The target is an SMI1/KNR4 family protein from Alphaproteobacteria, and the sequence used may represent a single domain of it.

Target sequence: MELSTAFQVYSYGPPARPADIARLRQTYPAIPAGYLEVVGETTNLVLLWNRHGELRLWGPEQVMAMDQAYGVSAAIPGAMPYGDNGGGQLLVHGRGTAGLATYLVETGSLFLDEDAPFIAPSLEKLLRSGQGADVVFQSDAVPEDEINPPRFEEGQYR

Starting binder, a miniprotein of 85 residues: MSEVEKLEEIVEELREFLETLKEAIIAIGKEMEEVIEELKKEGKKEEAKELKEIAKDFFKLHLRTYNRIEDIKVFTRQIIEELER

Modelled complex:
Amino acid sequence: MELSTAFQVYSYGPPARPADIARLRQTYPAIPAGYLEVVGETTNLVLLWNRHGELRLWGPEQVMAMDQAYGVSAAIPGAMPYGDNGGGQLLVHGRGTAGLATYLVETGSLFLDEDAPFIAPSLEKLLRSGQGADVVFQSDAVPEDEINPPRFEEGQYR
Amino acid sequence: MSEVEKLEEIVEELREFLETLKEAIIAIGKEMEEVIEELKKEGKKEEAKELKEIAKDFFKLHLRTYNRIEDIKVFTRQIIEELER
């Protein structure tokens, strides 16, 4: 998938295992095609927007574990959480105020109503065009005490 | 034990801790939801709302913590790769 130039790839993991994809398809019959395209190429993708916001796209195992942990599909029939913004809000595919789309959901308030902002019609639109990035990254500037993994500079270890 | 072997053990410990953290989030979330529902049944809507706000902050903290530990694990693996090239 070609990402909007507004994103910088911070980290990524291996492609999803076929068995995990199969389990995910069984769990979420209406699974978004864009999510499958991403995890078919890479899992645990972390994107930065404007050098301080993060978007985390979960691998299949993490999707199912976090859905169980936060009770998303139990509270919102047919929904699938598939990522977070690093600040405690979830990216959820489901039927909300703008129809079937991607919404930003508070981990403690599982409703696709007026309190769950519409992000984009699809994950593809968010990733390819950057639509809804400003909604995902609605938090303030990164606090000084927030820890991001340091990049190794040449010569730090040897 | 070599430095690489020590780092590999740390990566495995971080993986196990992340699994434990996921299990803890599930258990704590269930307990909080039960308490909130009990307050609503008792007609204590203001207390239920207050606890719901605390739960939101708690889940945010846990998710941020999970993400930071995941980053440390990824970073540690990158160190191993540098030492093995």

The site on the target combines a helical stretch from Glu61 to Tyr70, strand residues including Arg56 and Asp84, and loops bearing Tyr12, Asn44, Gly86 to Gly88, Thr107 and Gly108. The binder meets it with two helices, the second making most of the contacts. Every structure and effect described here comes from computer prediction, not measurement. Each variant is made from and compared with the best design so far, called the template, which is initially the starting binder.

## Variant 1: R68P and E70V

The calculation strongly disfavors R68P with E70V. In the template, binder Arg68 forms a salt bridge with target Glu54 while lying near the like-charged Arg56, and binder Glu70 grazes target Asn44. The variant cannot be placed reliably on the target. Proline lacks a backbone amide hydrogen and may distort the second helix, although its effect cannot be separated from that of valine.

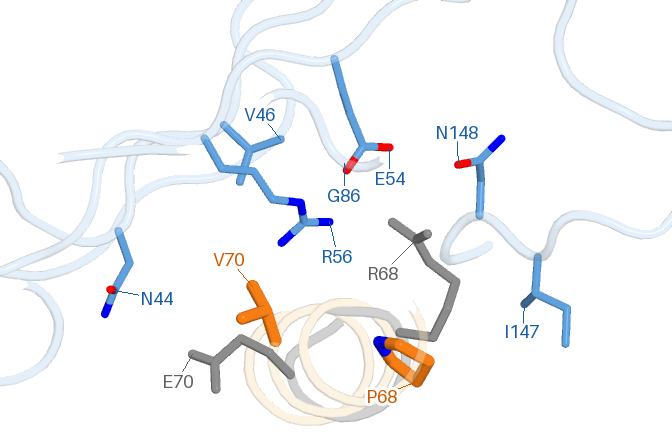
R68P and E70V laid onto the template's pose near target Asn44, Glu54 and Arg56, with old side chains gray, new ones orange and target residues blue. In every panel, a dashed line is a polar contact in that particular model; the text counts only contacts that most of the models share.

## Variant 2: I25W and Y66D

For I25W with Y66D, the predicted effect is negative. Binder Ile25 only brushes target Ala69 and Tyr70, whereas binder Tyr66 rests against target Met66. No dependable pose emerges for the variant. Aspartate offers a charge where methionine would suit a nonpolar partner, and tryptophan may be too bulky at position 25.

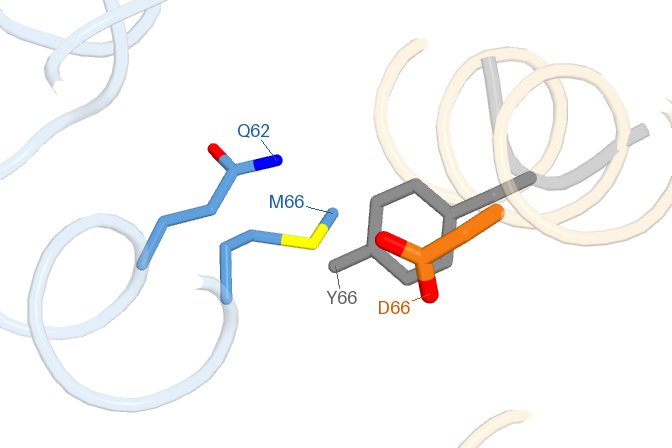
Y66D with target Gln62 and Met66.

## Variant 3: N67Y and R68I

With N67Y and R68I, the modelled interface deteriorates sharply, leaving the binder's position uncertain. The template's Asn67 lies against target Arg56 and hydrogen bonds to target Asp84, an arrangement that a large tyrosine ring probably cannot reproduce. Isoleucine also removes the charge that pairs with target Glu54, so neither replacement can be singled out.

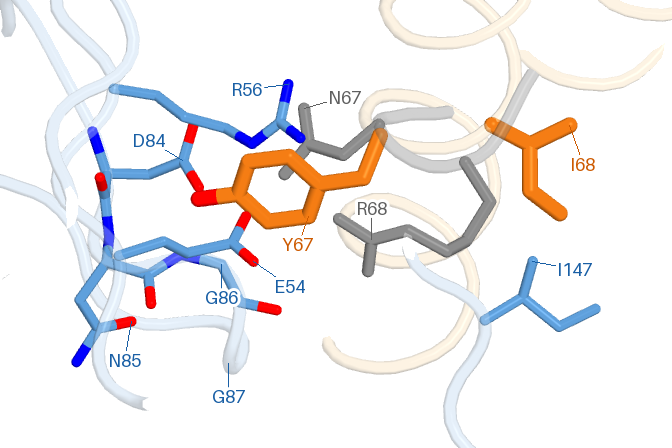
N67Y and R68I laid onto the template's pose near target Glu54, Arg56 and Asp84.

## Variant 4: F59N and R68S

The pair F59N and R68S is disfavored by the calculation. Binder Phe59 covers target Tyr70, Thr107 and Gly108, and the strongly polar amide of asparagine may suit this patch poorly. Serine meanwhile gives up the salt bridge to target Glu54. With no trustworthy pose for the variant, the cause remains open.

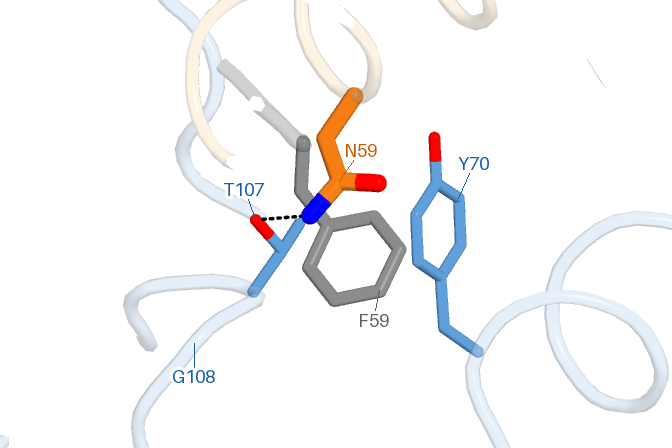
F59N with target Tyr70, Thr107 and Gly108.

## Variant 5: R64H and N67R

R64H with N67R has a large negative predicted effect, and no clear binding arrangement is found. Histidine replaces binder Arg64, which lies against target Gly87. Arginine at binder position 67 would bring a long, positive side chain close to target Arg56. Both variants that alter Asn67 fare badly, suggesting that its compact amide matters, though each includes another replacement.

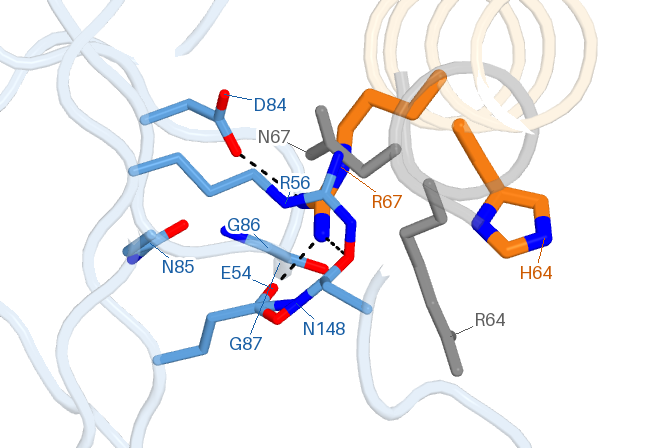
R64H and N67R near target Arg56, Asp84 and Gly87.

## Variant 6: R68S and V74T

The modelled interface improves with R68S and V74T. Binder Val74 has no persistent target contact, but threonine, similar in shape, adds a hydroxyl group and hydrogen bonds to target Asn44. Ser68 makes no lasting contact, giving up both the attraction to target Glu54 and the possible repulsion from target Arg56. The salt bridge is evidently dispensable here, which casts suspicion on F59N in variant 4.

The pose also shifts. Binder Phe59 gains a backbone hydrogen bond to target Tyr70, and binder His62 and Leu63 reach target Met66 and Trp58, respectively. Binder Ile26 leaves target Gln68 and Ala69, and binder Arg64 leaves target Gly87. This variant becomes the template.

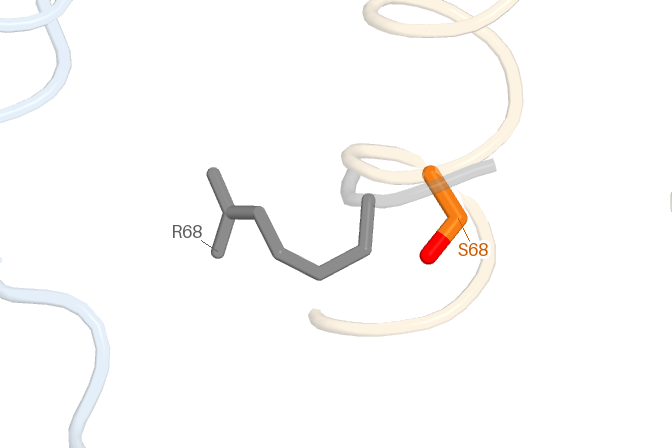
R68S, with the old binder laid onto the new pose and no target residue close enough to be drawn.

## Variant 7: K56Y and D71E

K56Y with D71E is heavily disfavored by the calculation. In the template, binder Lys56 lies against target Gly108, and binder Asp71 forms a salt bridge with target Arg56. The variant has no reliable pose. Glutamate keeps the charge, but its extra methylene group may misplace it, while a rigid tyrosine may fit the loop less well than a flexible lysine.

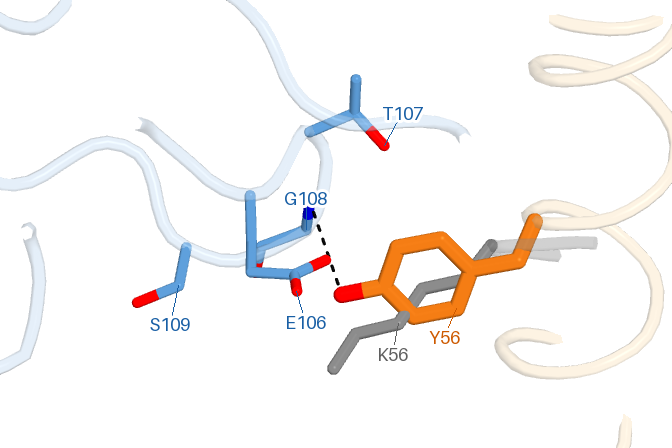
K56Y beside the target loop from Glu106 to Ser109.

## Variant 8: K56Y and K60H

The predicted effect of K56Y with K60H is strongly negative, and the binder's placement is again unresolved. Binder Lys60 touches target Gly88 and pairs with target Glu106, a salt bridge that the shorter, mostly neutral histidine is unlikely to keep. K56Y is common to this variant and the previous one, making it a suspect without isolating it.

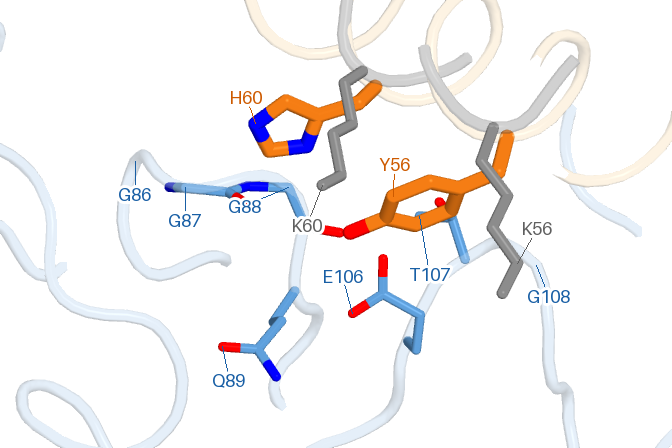
K56Y and K60H laid onto the template's pose near target Gly88, Glu106 and Gly108.

## Variant 9: Y66W and T74S

Y66W and T74S cause the modelled interface to deteriorate. Binder Tyr66 now fits against target Gln62, Ala65 and Met66, where the larger tryptophan may be crowded. Serine retains a hydroxyl group but may orient it toward target Asn44 less firmly than the branched threonine does. No convincing pose is available to test either idea.

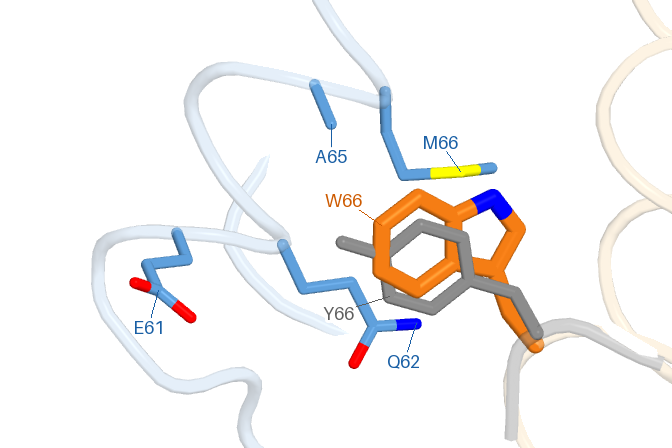
Y66W with target Glu61, Gln62, Ala65 and Met66.

## Variant 10: E70F and D71Q

The calculation disfavors E70F with D71Q by a wide margin and yields no settled pose. Binder Glu70 lies against target Asn44 and shares a backbone hydrogen bond with it, a polar setting that may not suit phenylalanine. Glutamine cannot preserve the salt bridge from binder Asp71 to target Arg56. Like glutamate in variant 7, it also lengthens that side chain.

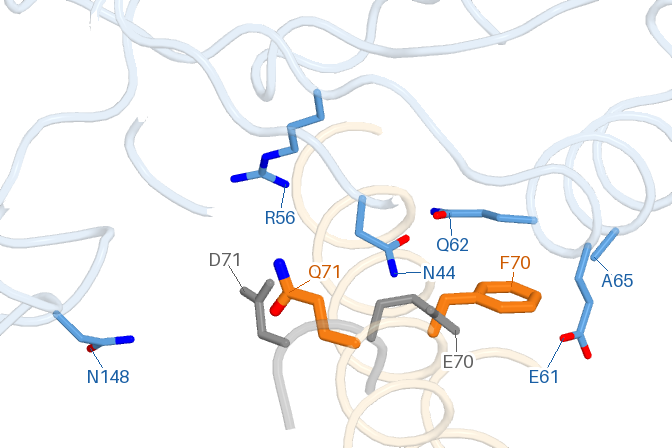
E70F and D71Q near target Asn44, Arg56 and Gln62.

## Variant 11: K60R and R77N

K60R with R77N has a negative predicted effect. Binder Arg60 lies along target Gly87 and Gly88 but, despite its charge, loses lysine's salt bridge to target Glu106. Binder Asn77 fails to keep arginine's hydrogen bond to the backbone of target Tyr12, probably because it is too short. Elsewhere, binder Phe59 gains contact with target Thr107, and binder Lys56 leaves target Gly108. The lost polar interactions plausibly outweigh the added packing.

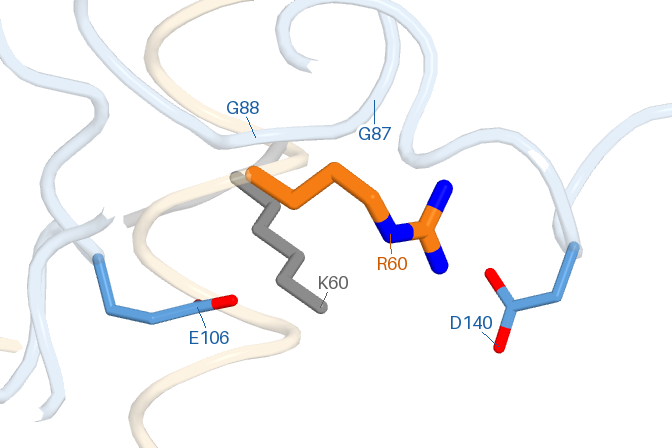
K60R with target Gly87, Gly88 and Glu106.

## Variant 12: I25Q and Q78N

I25Q with Q78N is strongly favored by the calculation. Neither original residue holds a persistent contact in the template. Binder Gln25 now lies against target Ala69 and Tyr70, perhaps because its unbranched chain reaches farther than isoleucine. Binder Asn78 hydrogen bonds to the backbone of target Tyr12, suggesting that the shorter amide is better positioned.

The pose shifts, drawing in the first helix: binder Lys22 touches target Ala65 and hydrogen bonds to target Gln68, which binder Ile26 also reaches again. Binder His62 and Leu63 leave target Met66, and Leu63 also leaves target Trp58. Securing opposite ends of the site may explain the gain, though the two contributions cannot be separated. Both replacements enter the template.

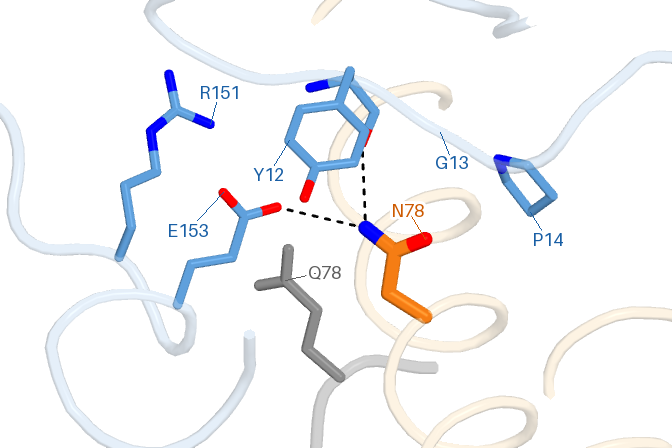
Q78N with target Tyr12, Gly13 and Pro14.

## Variant 13: R15K and I79L

The predicted effect of R15K with I79L is essentially neutral. Binder Arg15 only skims target Glu61, and its lysine replacement sits near the like-charged target Arg17. Neither residue at binder position 79 engages the target consistently. Binder Glu81 loses its contact with target Pro14, with little apparent consequence. The template is retained.

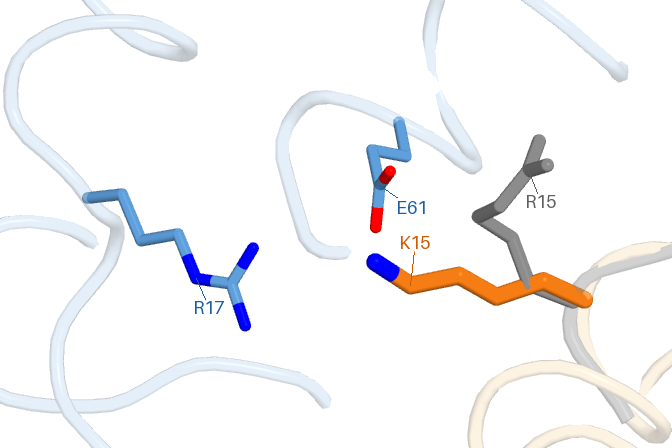
R15K with target Arg17 and Glu61.

## Variant 14: F17I and F59T

With F17I and F59T, the modelled interface improves. Binder Thr59 keeps contact with target Tyr70 and Thr107, although it loses the contact with Gly108 and the backbone hydrogen bond to Tyr70. Binder His62 now also rests against target Tyr70, possibly using room freed by the ring's removal.

An aromatic residue is therefore unnecessary at position 59, and threonine's methyl group may supply packing that asparagine could not in variant 4. Binder position 17 has no lasting target contact before or after, but could act through the binder's own fold. Both replacements are carried forward.

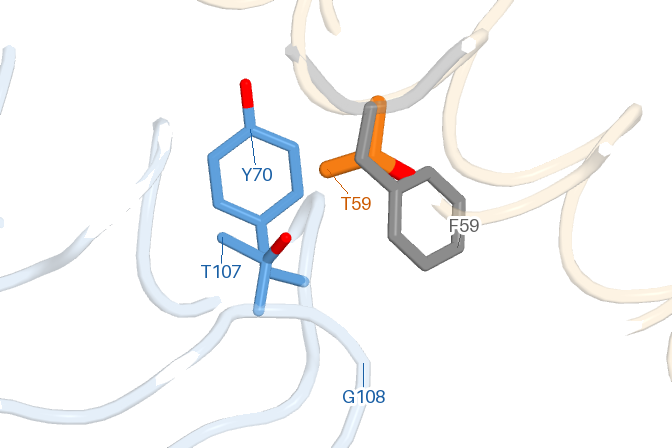
F59T with target Tyr70, Thr107 and Gly108.

## Variant 15: E9M and K22V

E9M with K22V leaves the modelled interface about as good as before. Binder position 9 stays clear of the target. Binder Val22 keeps lysine's contacts with target Ala65 and Gln68 and adds Ala69, but loses the hydrogen bond to Gln68. Binder Lys60 also leaves target Gly87. These gains and losses may roughly cancel, and the template stands.

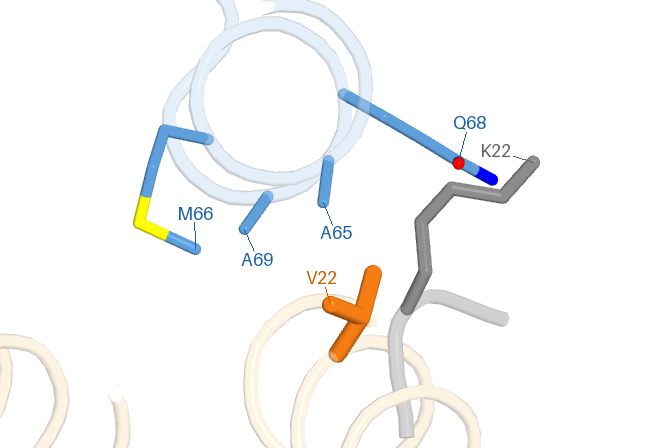
K22V with target Ala65, Gln68 and Ala69.

## What the target asks of a binder

The best design is variant 14, which carries F17I, I25Q, F59T, R68S, V74T and Q78N. The calculation strongly favors it over the starting binder and models its interface with confidence.

Final sequence: MSEVEKLEEIVEELREILETLKEAQIAIGKEMEEVIEELKKEGKKEEAKELKEIAKDFTKLHLRTYNSIEDIKTFTRNIIEELER

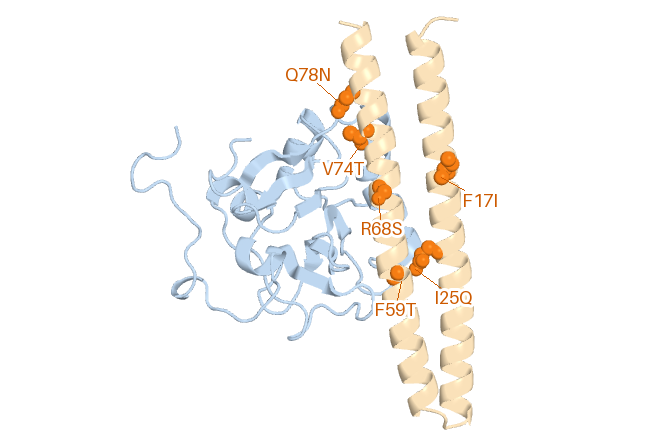
The final complex, with the target pale blue, the binder pale orange and side chains that differ from the start shown as orange spheres.

The predictions favor a compact polar center on the binder's second helix. Asn67 hydrogen bonds to target Gln62 and Asp84, Asp71 pairs with target Arg56, and both Asp71 and Thr74 hydrogen bond to target Asn44. Nearby, binder Lys73 forms a salt bridge with target Glu61. Farther along, the short amide of binder Asn78 meets the backbone of target Tyr12, while binder Arg77 and Glu81 lie against target Pro14.

Along the target helix, the predictions favor close packing by binder Tyr66 on Met66, and by binder Gln25, Thr59, His62 and Leu63 around Tyr70. Binder Ile26 covers target Gln68 and Ala69, and position 22 accepts either lysine or valine. Flexible lysines at binder positions 56 and 60 suit the target's glycine-bearing loops, while position 68 can be small and uncharged.

The calculations argue against proline within the second helix, longer side chains at binder positions 67 and 71, aspartate or tryptophan at 66, and new aromatic rings at 25, 56 or 70. Because every replacement is tested with a partner, these preferences remain inferences about predicted binding.